# Nanobody mutations against a Sulfopaludibacter anti-sigma factor antagonist

An arginine projects from one of the target's helices toward the aspartates in CDR2 of the starting nanobody. It belongs to a largely helical site where basic side chains flank a mix of hydrophobic and polar ones. The target is an anti-sigma factor antagonist family protein, or possibly one domain of it, from an unclassified Candidatus Sulfopaludibacter. The structures, and each verdict on whether a mutation helped, hurt or made no difference, came from computation rather than experiment.

Target sequence: MSNTTITRKDHQAIVQPAGDVVAAQVPELRSALRGAIAEGAREMTLDFSRVRMVDSTGLGLLISAHNSVRKAGGCLSVIHASREILELFQSMRIHQHFSVAGDPAEER

Starting nanobody: QVQLVESGGGLVQPGGSLRLSCAASGFTFSKYFMNWYRQVPGQGLEWVTSIDPDGSTYYADSVKGRFTVSRDNPKSTVSLQMNSLKPEDTGVYYCMADNWDEEDFEHWGQGTQVTVSS

Predicted structure:
């Protein structure tokens, strides 16, 4: 039922994956992100409200997206990350490369 | 013609080390992000590590502290030093170059086999 959603406004893009960021979903998500950057998005926000899991292929995609946005002069951030994803990203020191935030309820 | 050629794979005992190399030609290597992926039997394709043009590195949690990626832009090569190898590291290792600014945005090598077995 749900697909990746993209909300574009000038240089901003909010991209909400329809579910987990895992190998099966990577091609669709990559296409969406590349399209937004090509159309001029420079402030890219990934809304992880529907994301419970990020596998290793998904991590690679996120690194590629971060690098591509940064090369274009912009920034990438993640919001609404679950506690498990926040802990994963912190243990890998990914937060040193791009902003990752959870919901206040997930952080208690 | 774009080419990525991996080398250095082989059979190694658990705890051993291997150094993979990927030689690139046919594109402006210094502008591309370089990546290692592996296809582990039964698990599909798994991202292992990336290195950007200025040398910043990224590692999957499963290899962090054991693997080291590096690049030599003048020689158009990327290398992967793999230490403390485990049977779970067995797979075909692919070199991949990406630059999302290009229409032909990613290039893949043909892979090199790494087998970790006693």
């Amino acid at each position: 039922m749900s697909n990746t959603t993209i909300t574009r406004k000038d240089h901003q893009a909010i991209v909400q994956p329809a579910g987990d960021v895992v190998a099966a979903q990577v091609p669709e998500l990559r296409s969406a992100l590349r399209g937004a950057i090509a159309e001029g998005a420079r402030e890219m926000t990934l809304d992880f409200s529907r994301v419970r899991m990020v596998d290793s292929t998904g991590l690679g995609l996120l690194i590629s997206a971060h690098n591509s946005v940064r090369k274009a002069g912009g920034c990438l951030s993640v919001i609404h990350a679950s506690r498990e994803i926040l802990e994963l990203f912190q243990s890998m020191r990914i937060h040193q490369h791009f902003s990752v935030a959870g919901d206040p309820a997930e952080e208690r | 013609q774009v080419q990525l050629v991996e080398s250095g794979g082989g059979l190694v005992q658990p705890g051993g080390s291997l150094r993979l190399s990927c030689a690139a030609s046919g594109f402006t290597f210094s502008k591309y992000f370089m990546n290692w992926y592996r296809q582990v039997p039964g698990q599909g394709l798994e991202w292992v590590t990336s290195i950007d043009p200025d040398g910043s590195t990224y590692y999957a949690d499963s290899v962090k502290g054991r693997f080291t990626v590096s690049r030599d832009n003048p020689k158009s090569t990327v290398s992967l030093q793999m230490n403390s190898l485990k049977p779970e590291d067995t797979g075909v290792y692919y070199c991949m170059a990406d630059n999302w600014d290009e229409e032909d945005f990613e290039h893949w090598g043909q892979g090199t086999q790494v087998t970790v077995s006693s």

Residues are numbered sequentially along each chain, not by an antibody scheme. Every mutation was in the binder, and each mutant was made from and compared with the best design so far.

In the starting model, the binder's D52 and D54 formed salt bridges with that arginine, the target's R70. CDR3 lay against the helices bearing target R34 and S64, while framework W47 covered a hydrophobic patch around target I63.

## 1. Y58→R + D101→H + E102→S

Together, Y58→R + D101→H + E102→S were predicted to be neutral. In CDR2, Y58 had rested against the target's I63, H66 and H97 and hydrogen-bonded to N67. Arginine instead lay against target R70, putting like charges together. In CDR3, H101 gave up the salt bridge to target K71 and only grazed R34 and S68, while the backbone hydrogen bond at position 102 moved from target R34 to R30.

The binder also shifted. Some framework contacts disappeared, but its Y37 reached target I63 and its E46 paired with target R93, which may have offset the losses. The starting design was retained.

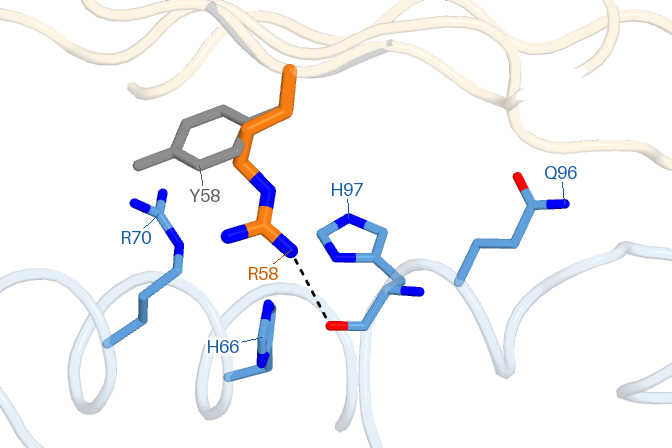
Y58→R near target H66, R70, Q96 and H97, with the old binder laid onto the new pose, the old side chain in gray, the new one in orange and target residues in blue. Here and below, any dashes link polar atoms that lie close in one sampled model; only those that persist from model to model count as bonds in the text.

## 2. E106→K

Predicted affinity decreased with E106→K. This CDR3 glutamate had only brushed the target's R30, yet the mutant could not be placed reliably on the target. A positive charge close to an arginine may have been unfavorable even with little direct contact. E106 was kept.

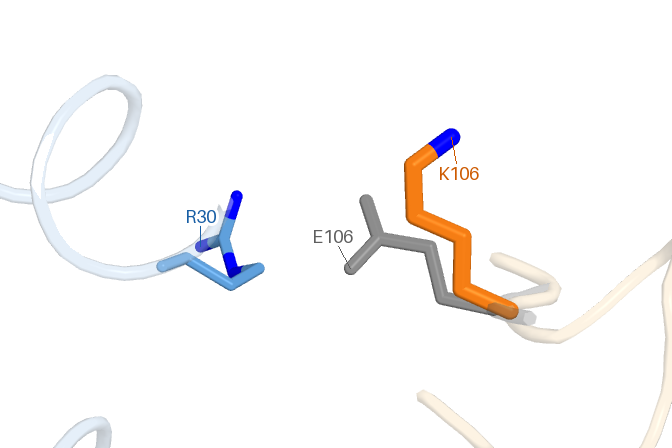
E106→K beside target R30, with the mutant laid onto the earlier design's pose.

## 3. F33→Y

F33→Y weakened the modelled interaction. The CDR1 phenylalanine had leaned on the target's N67, and with tyrosine no dependable binding pose emerged. The added hydroxyl may have lacked room at the tip of the ring, though the contacts did not establish this. The mutation was dropped.

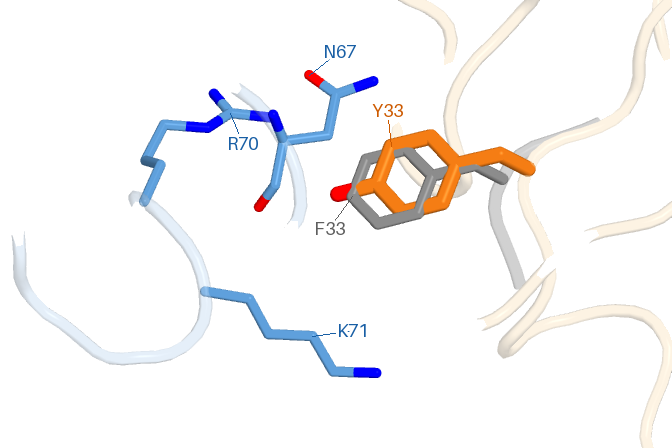
F33→Y near target N67, R70 and K71.

## 4. W100→D

W100→D was predicted to be strongly deleterious. This CDR3 tryptophan had nestled between helices, touching the target's R30, L33, R34 and I37 on one side and L61, S64, A65 and S68 on the other. The mutant had no reliable pose. Despite the nearby arginines, a short, charged side chain was probably a poor replacement for a broad ring in a partly hydrophobic pocket. W100 stayed.

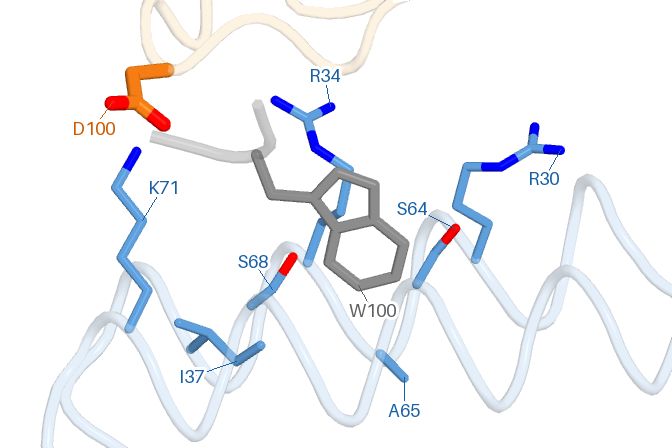
W100→D among target R30, R34, I37, S64, A65, S68 and K71, with the mutant laid onto the earlier design's pose.

## 5. N35→T

N35→T left predicted affinity essentially unchanged. Neither side chain at this CDR1 position touched the target consistently. The binder's nearby F33 picked up contacts with target I63 and S64, but these brought no clear benefit, and the mutation was not carried forward.

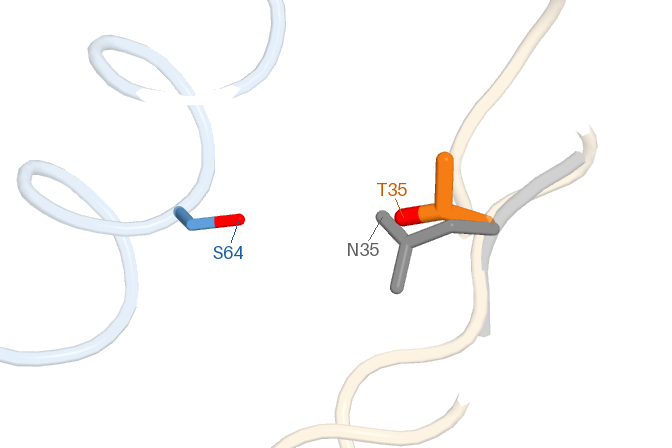
N35→T with target S64.

## 6. F33→W + D54→G + Y58→F

The modelled interaction became weaker with F33→W + D54→G + Y58→F. Tryptophan enlarged the ring facing target N67, glycine removed a carboxylate that had paired with target R70, and phenylalanine lacked the hydroxyl with which Y58 could bond to N67. With the pose uncertain and the mutations made together, the blame could not be assigned. All were discarded.

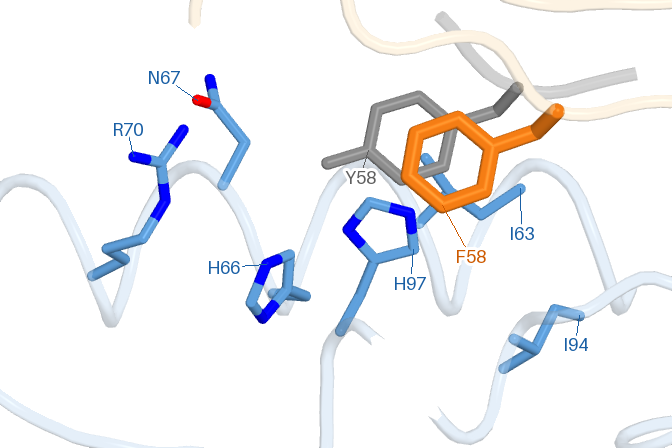
Y58→F near target I63, H66, N67, R70, I94 and H97.

## 7. F33→L + Y58→H + N99→G

F33→L + Y58→H + N99→G lowered predicted affinity, and the model did not settle on a convincing pose. Leucine and histidine offered smaller surfaces than the rings they replaced around target N67. In CDR3, glycine removed the side chain of N99, a residue that had hydrogen-bonded to target K71, and may have loosened the loop. Any of these could have contributed, and the starting design remained the best so far.

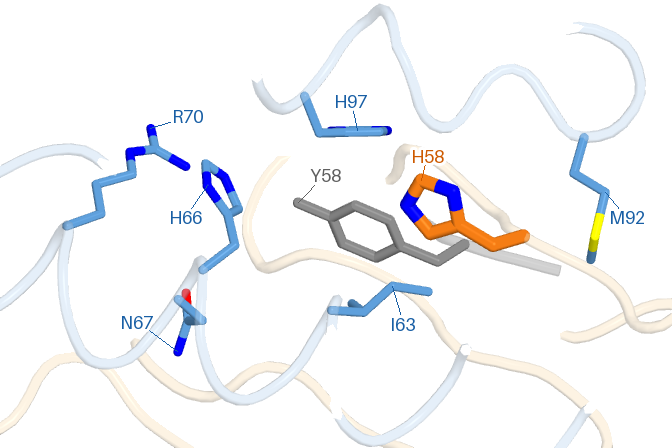
Y58→H near target I63, H66, N67, R70, M92 and H97.

## 8. D52→L

D52→L was neutral in the prediction. This CDR2 position traded its salt bridge with target R70 for packing against N67. The binder's F33 also gained contact with target I63 and S64, and its W47 with target S56. The salt bridge therefore looked dispensable, perhaps because the binder's D54 could still pair with R70. Leucine was not adopted.

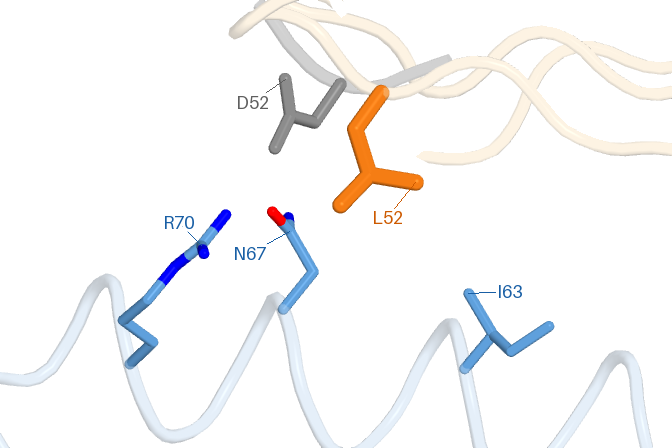
D52→L near target I63, N67 and R70.

## 9. F105→W

Predicted affinity increased with F105→W. Both rings at this CDR3 position lay against the target's R30 and R34. The larger, electron-rich indole plausibly made better use of those arginines, whose flat cationic ends stack well on aromatic rings. Elsewhere, binder F33 gained contact with target I63 and S64, while binder K64 lost its hydrogen bond to the backbone of target S91. This mutant became the best design so far.

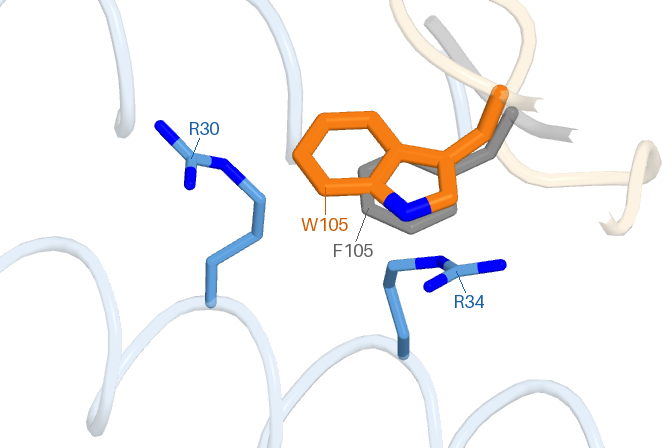
F105→W against target R30 and R34.

## 10. F33→Q + S56→E + D98→E

With F33→Q + S56→E + D98→E, the modelled interaction became much stronger. Where F33 had packed against the target's I63, S64 and N67, glutamine hydrogen-bonded to S64 and N67. In CDR2, the binder's S56 had made no consistent contact, whereas glutamate reached target H97. In CDR3, E98 preserved the hydrogen bond to target S64 with a longer side chain. The bond between binder Y58 and target N67, seen at the start, also reappeared.

A better match to the polar side chains of this helix was a plausible explanation, but no single mutation could be credited. All were carried forward.

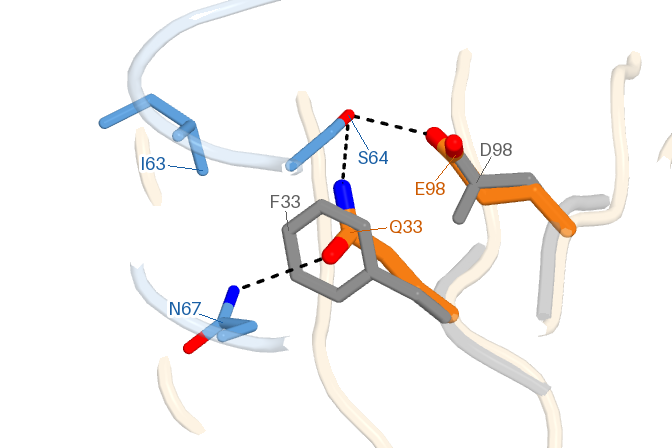
F33→Q and D98→E near target I63, S64 and N67.

## 11. Y58→K

Predicted affinity fell sharply with Y58→K. Lysine still lay against the target's I63 and H97, and also touched I94, but it lacked the tyrosine's hydrogen bond to N67. Binder D54 lost its salt bridge with target R70, and binder W47 its backbone hydrogen bond to target S56.

The tyrosine's combination of ring and hydroxyl probably helped seat the binder in this pose. Arginine had been tolerated here in mutant 1, but only alongside other mutations and in a shifted pose. Y58 was retained.

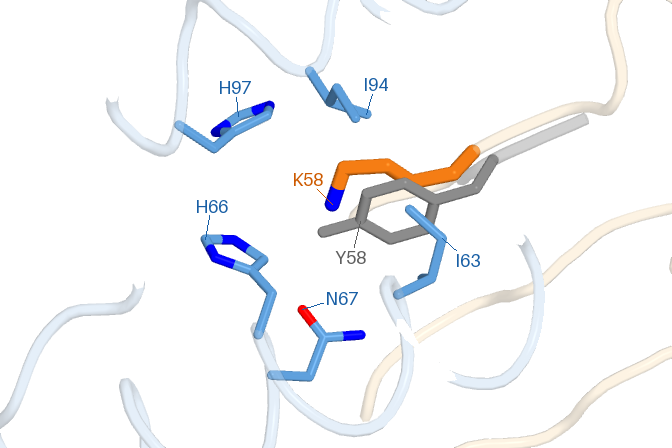
Y58→K near target I63, H66, N67, I94 and H97.

## 12. W100→A

W100→A made the modelled interaction far weaker. Alanine could not fill the pocket around the target's L33, I37, L61 and A65, and no trustworthy pose was found. Because alanine is uncharged, this result and that of W100→D together pointed to loss of the large ring as the main problem. The tryptophan was again kept.

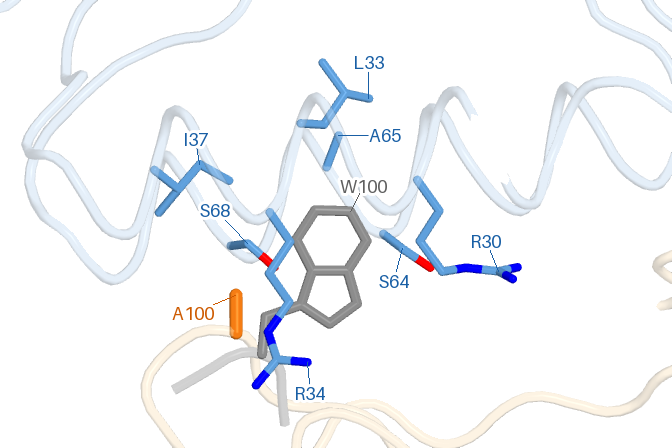
W100→A among target R30, L33, R34, I37, S64, A65 and S68.

## 13. P53→D

P53→D was predicted to be beneficial. The CDR2 proline had no persistent contact with the target, whereas aspartate lay against its K71. The backbone of binder K31 regained a hydrogen bond to that lysine, and binder D52 packed against target N67. Extra negative charge probably suited the basic patch of R70 and K71, although freeing the backbone from proline may also have helped. The mutant became the best design so far.

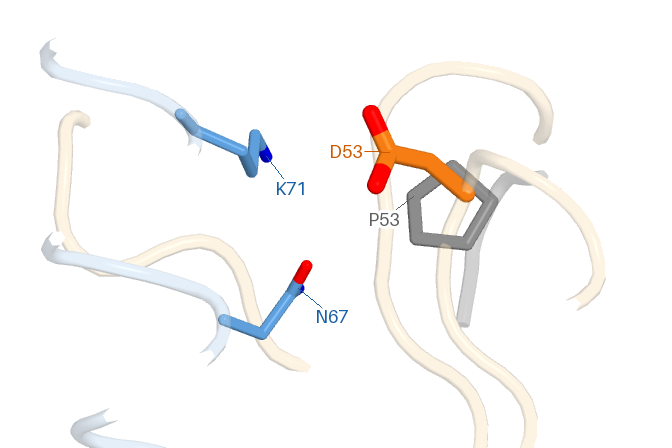
P53→D near target N67 and K71.

## 14. D52→G

D52→G raised predicted affinity. Aspartate had touched target N67 and formed a salt bridge with R70, while glycine only skimmed N67. However, binder D54 now packed against R70, and framework D61 gained a hydrogen bond to target S91.

As D52→L had suggested, this position did not seem to need a charge. With aspartates now at both 53 and 54, removing a neighboring carboxylate may have eased repulsion and let the loop settle. G52 was carried forward.

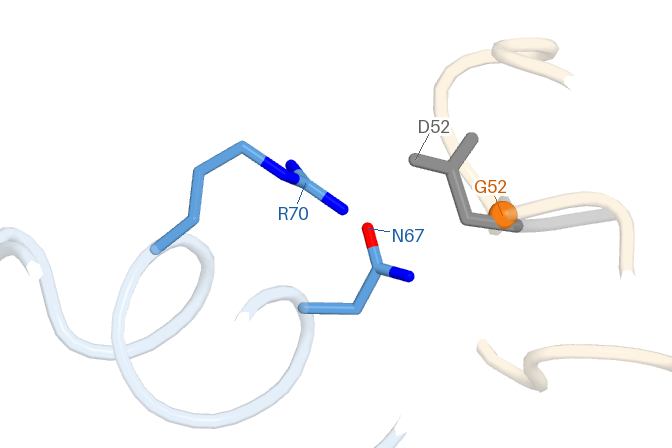
D52→G near target N67 and R70.

## 15. G52→S

The modelled interaction held about steady with G52→S. Serine made only glancing contact with the target's N67 and R70. Binder Q33 regained a hydrogen bond to target S64 but stopped packing against N67, and binder D53 lost both a salt bridge with target R70 and its contact with K71. Either small, uncharged residue appeared acceptable, and glycine stayed.

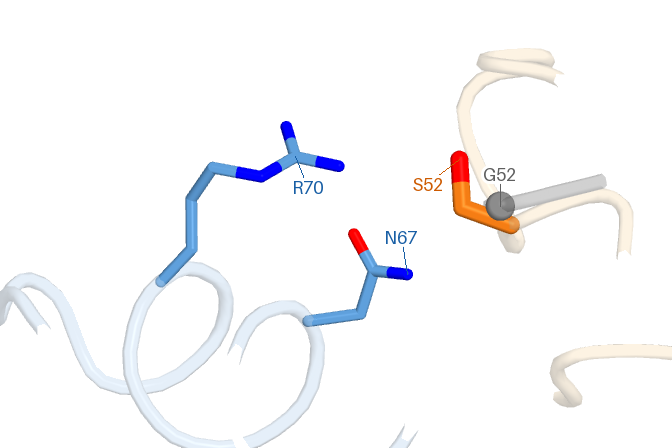
G52→S near target N67 and R70.

## 16. E98→G

A large decrease in predicted affinity followed E98→G. Glutamate had hydrogen-bonded to the target's S64, whereas glycine made no lasting contact. Binder Q33 bonded to S64 in the mutant, apparently without making up the loss. The carboxylate may have both held that serine and supported CDR3 near W100, and glycine may also have made the loop more flexible. E98 was kept.

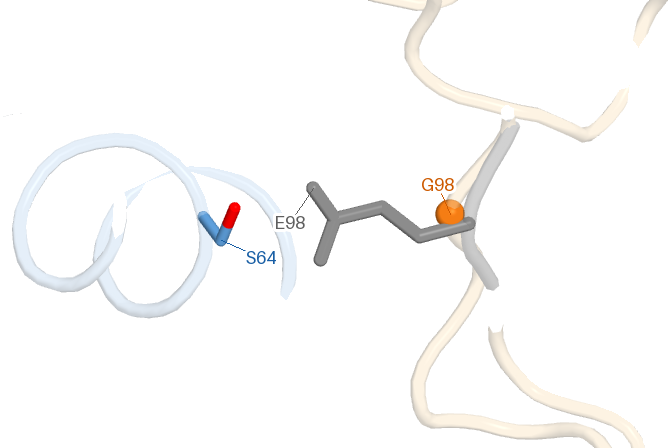
E98→G beside target S64.

## The final design

The best design overall was mutant 14, which carried F33→Q + D52→G + P53→D + S56→E + D98→E + F105→W. Its predicted affinity was much higher than that of the starting nanobody, and its interface was modelled with confidence.

Final nanobody: QVQLVESGGGLVQPGGSLRLSCAASGFTFSKYQMNWYRQVPGQGLEWVTSIGDDGETYYADSVKGRFTVSRDNPKSTVSLQMNSLKPEDTGVYYCMAENWDEEDWEHWGQGTQVTVSS

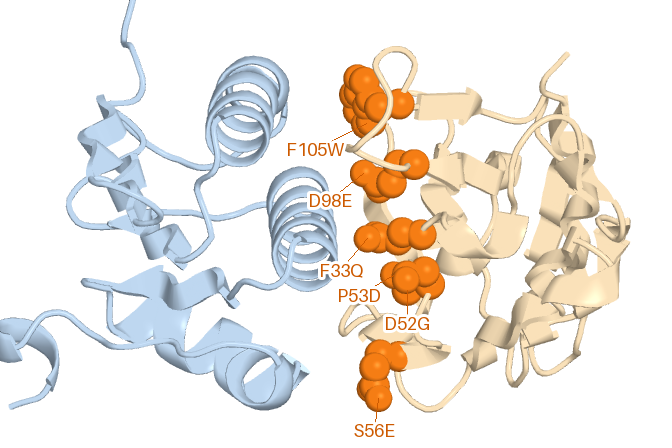
The final complex, with the target in pale blue, the binder in pale orange and side chains that differ from the start as orange spheres.

## What this target wants from a binder

The predictions favored large aromatic side chains in CDR3: W100 in the pocket lined by target L33, I37, L61 and A65, and W105 against target R30 and R34. They also favored polar partners along the neighboring helix, with E98 bonding to target S64 and Y58 bonding to H66 and N67 while covering I63 and H97. Q33 bonded to target N67 as well, but its benefit was never separated from those of E56 and E98, and E56 had no steady contact in the final model.

At target R70 and K71, the preferred arrangement was acidic residues at binder positions 53 and 54, with glycine or serine at 52. Framework W47 covered target L59, G60, I63 and M92, though it was never varied.

The predictions argued most strongly against a small side chain at binder position 100, glycine at 98 and lysine at 58. They also disfavored tyrosine at 33 and lysine at 106, next to the target's R30.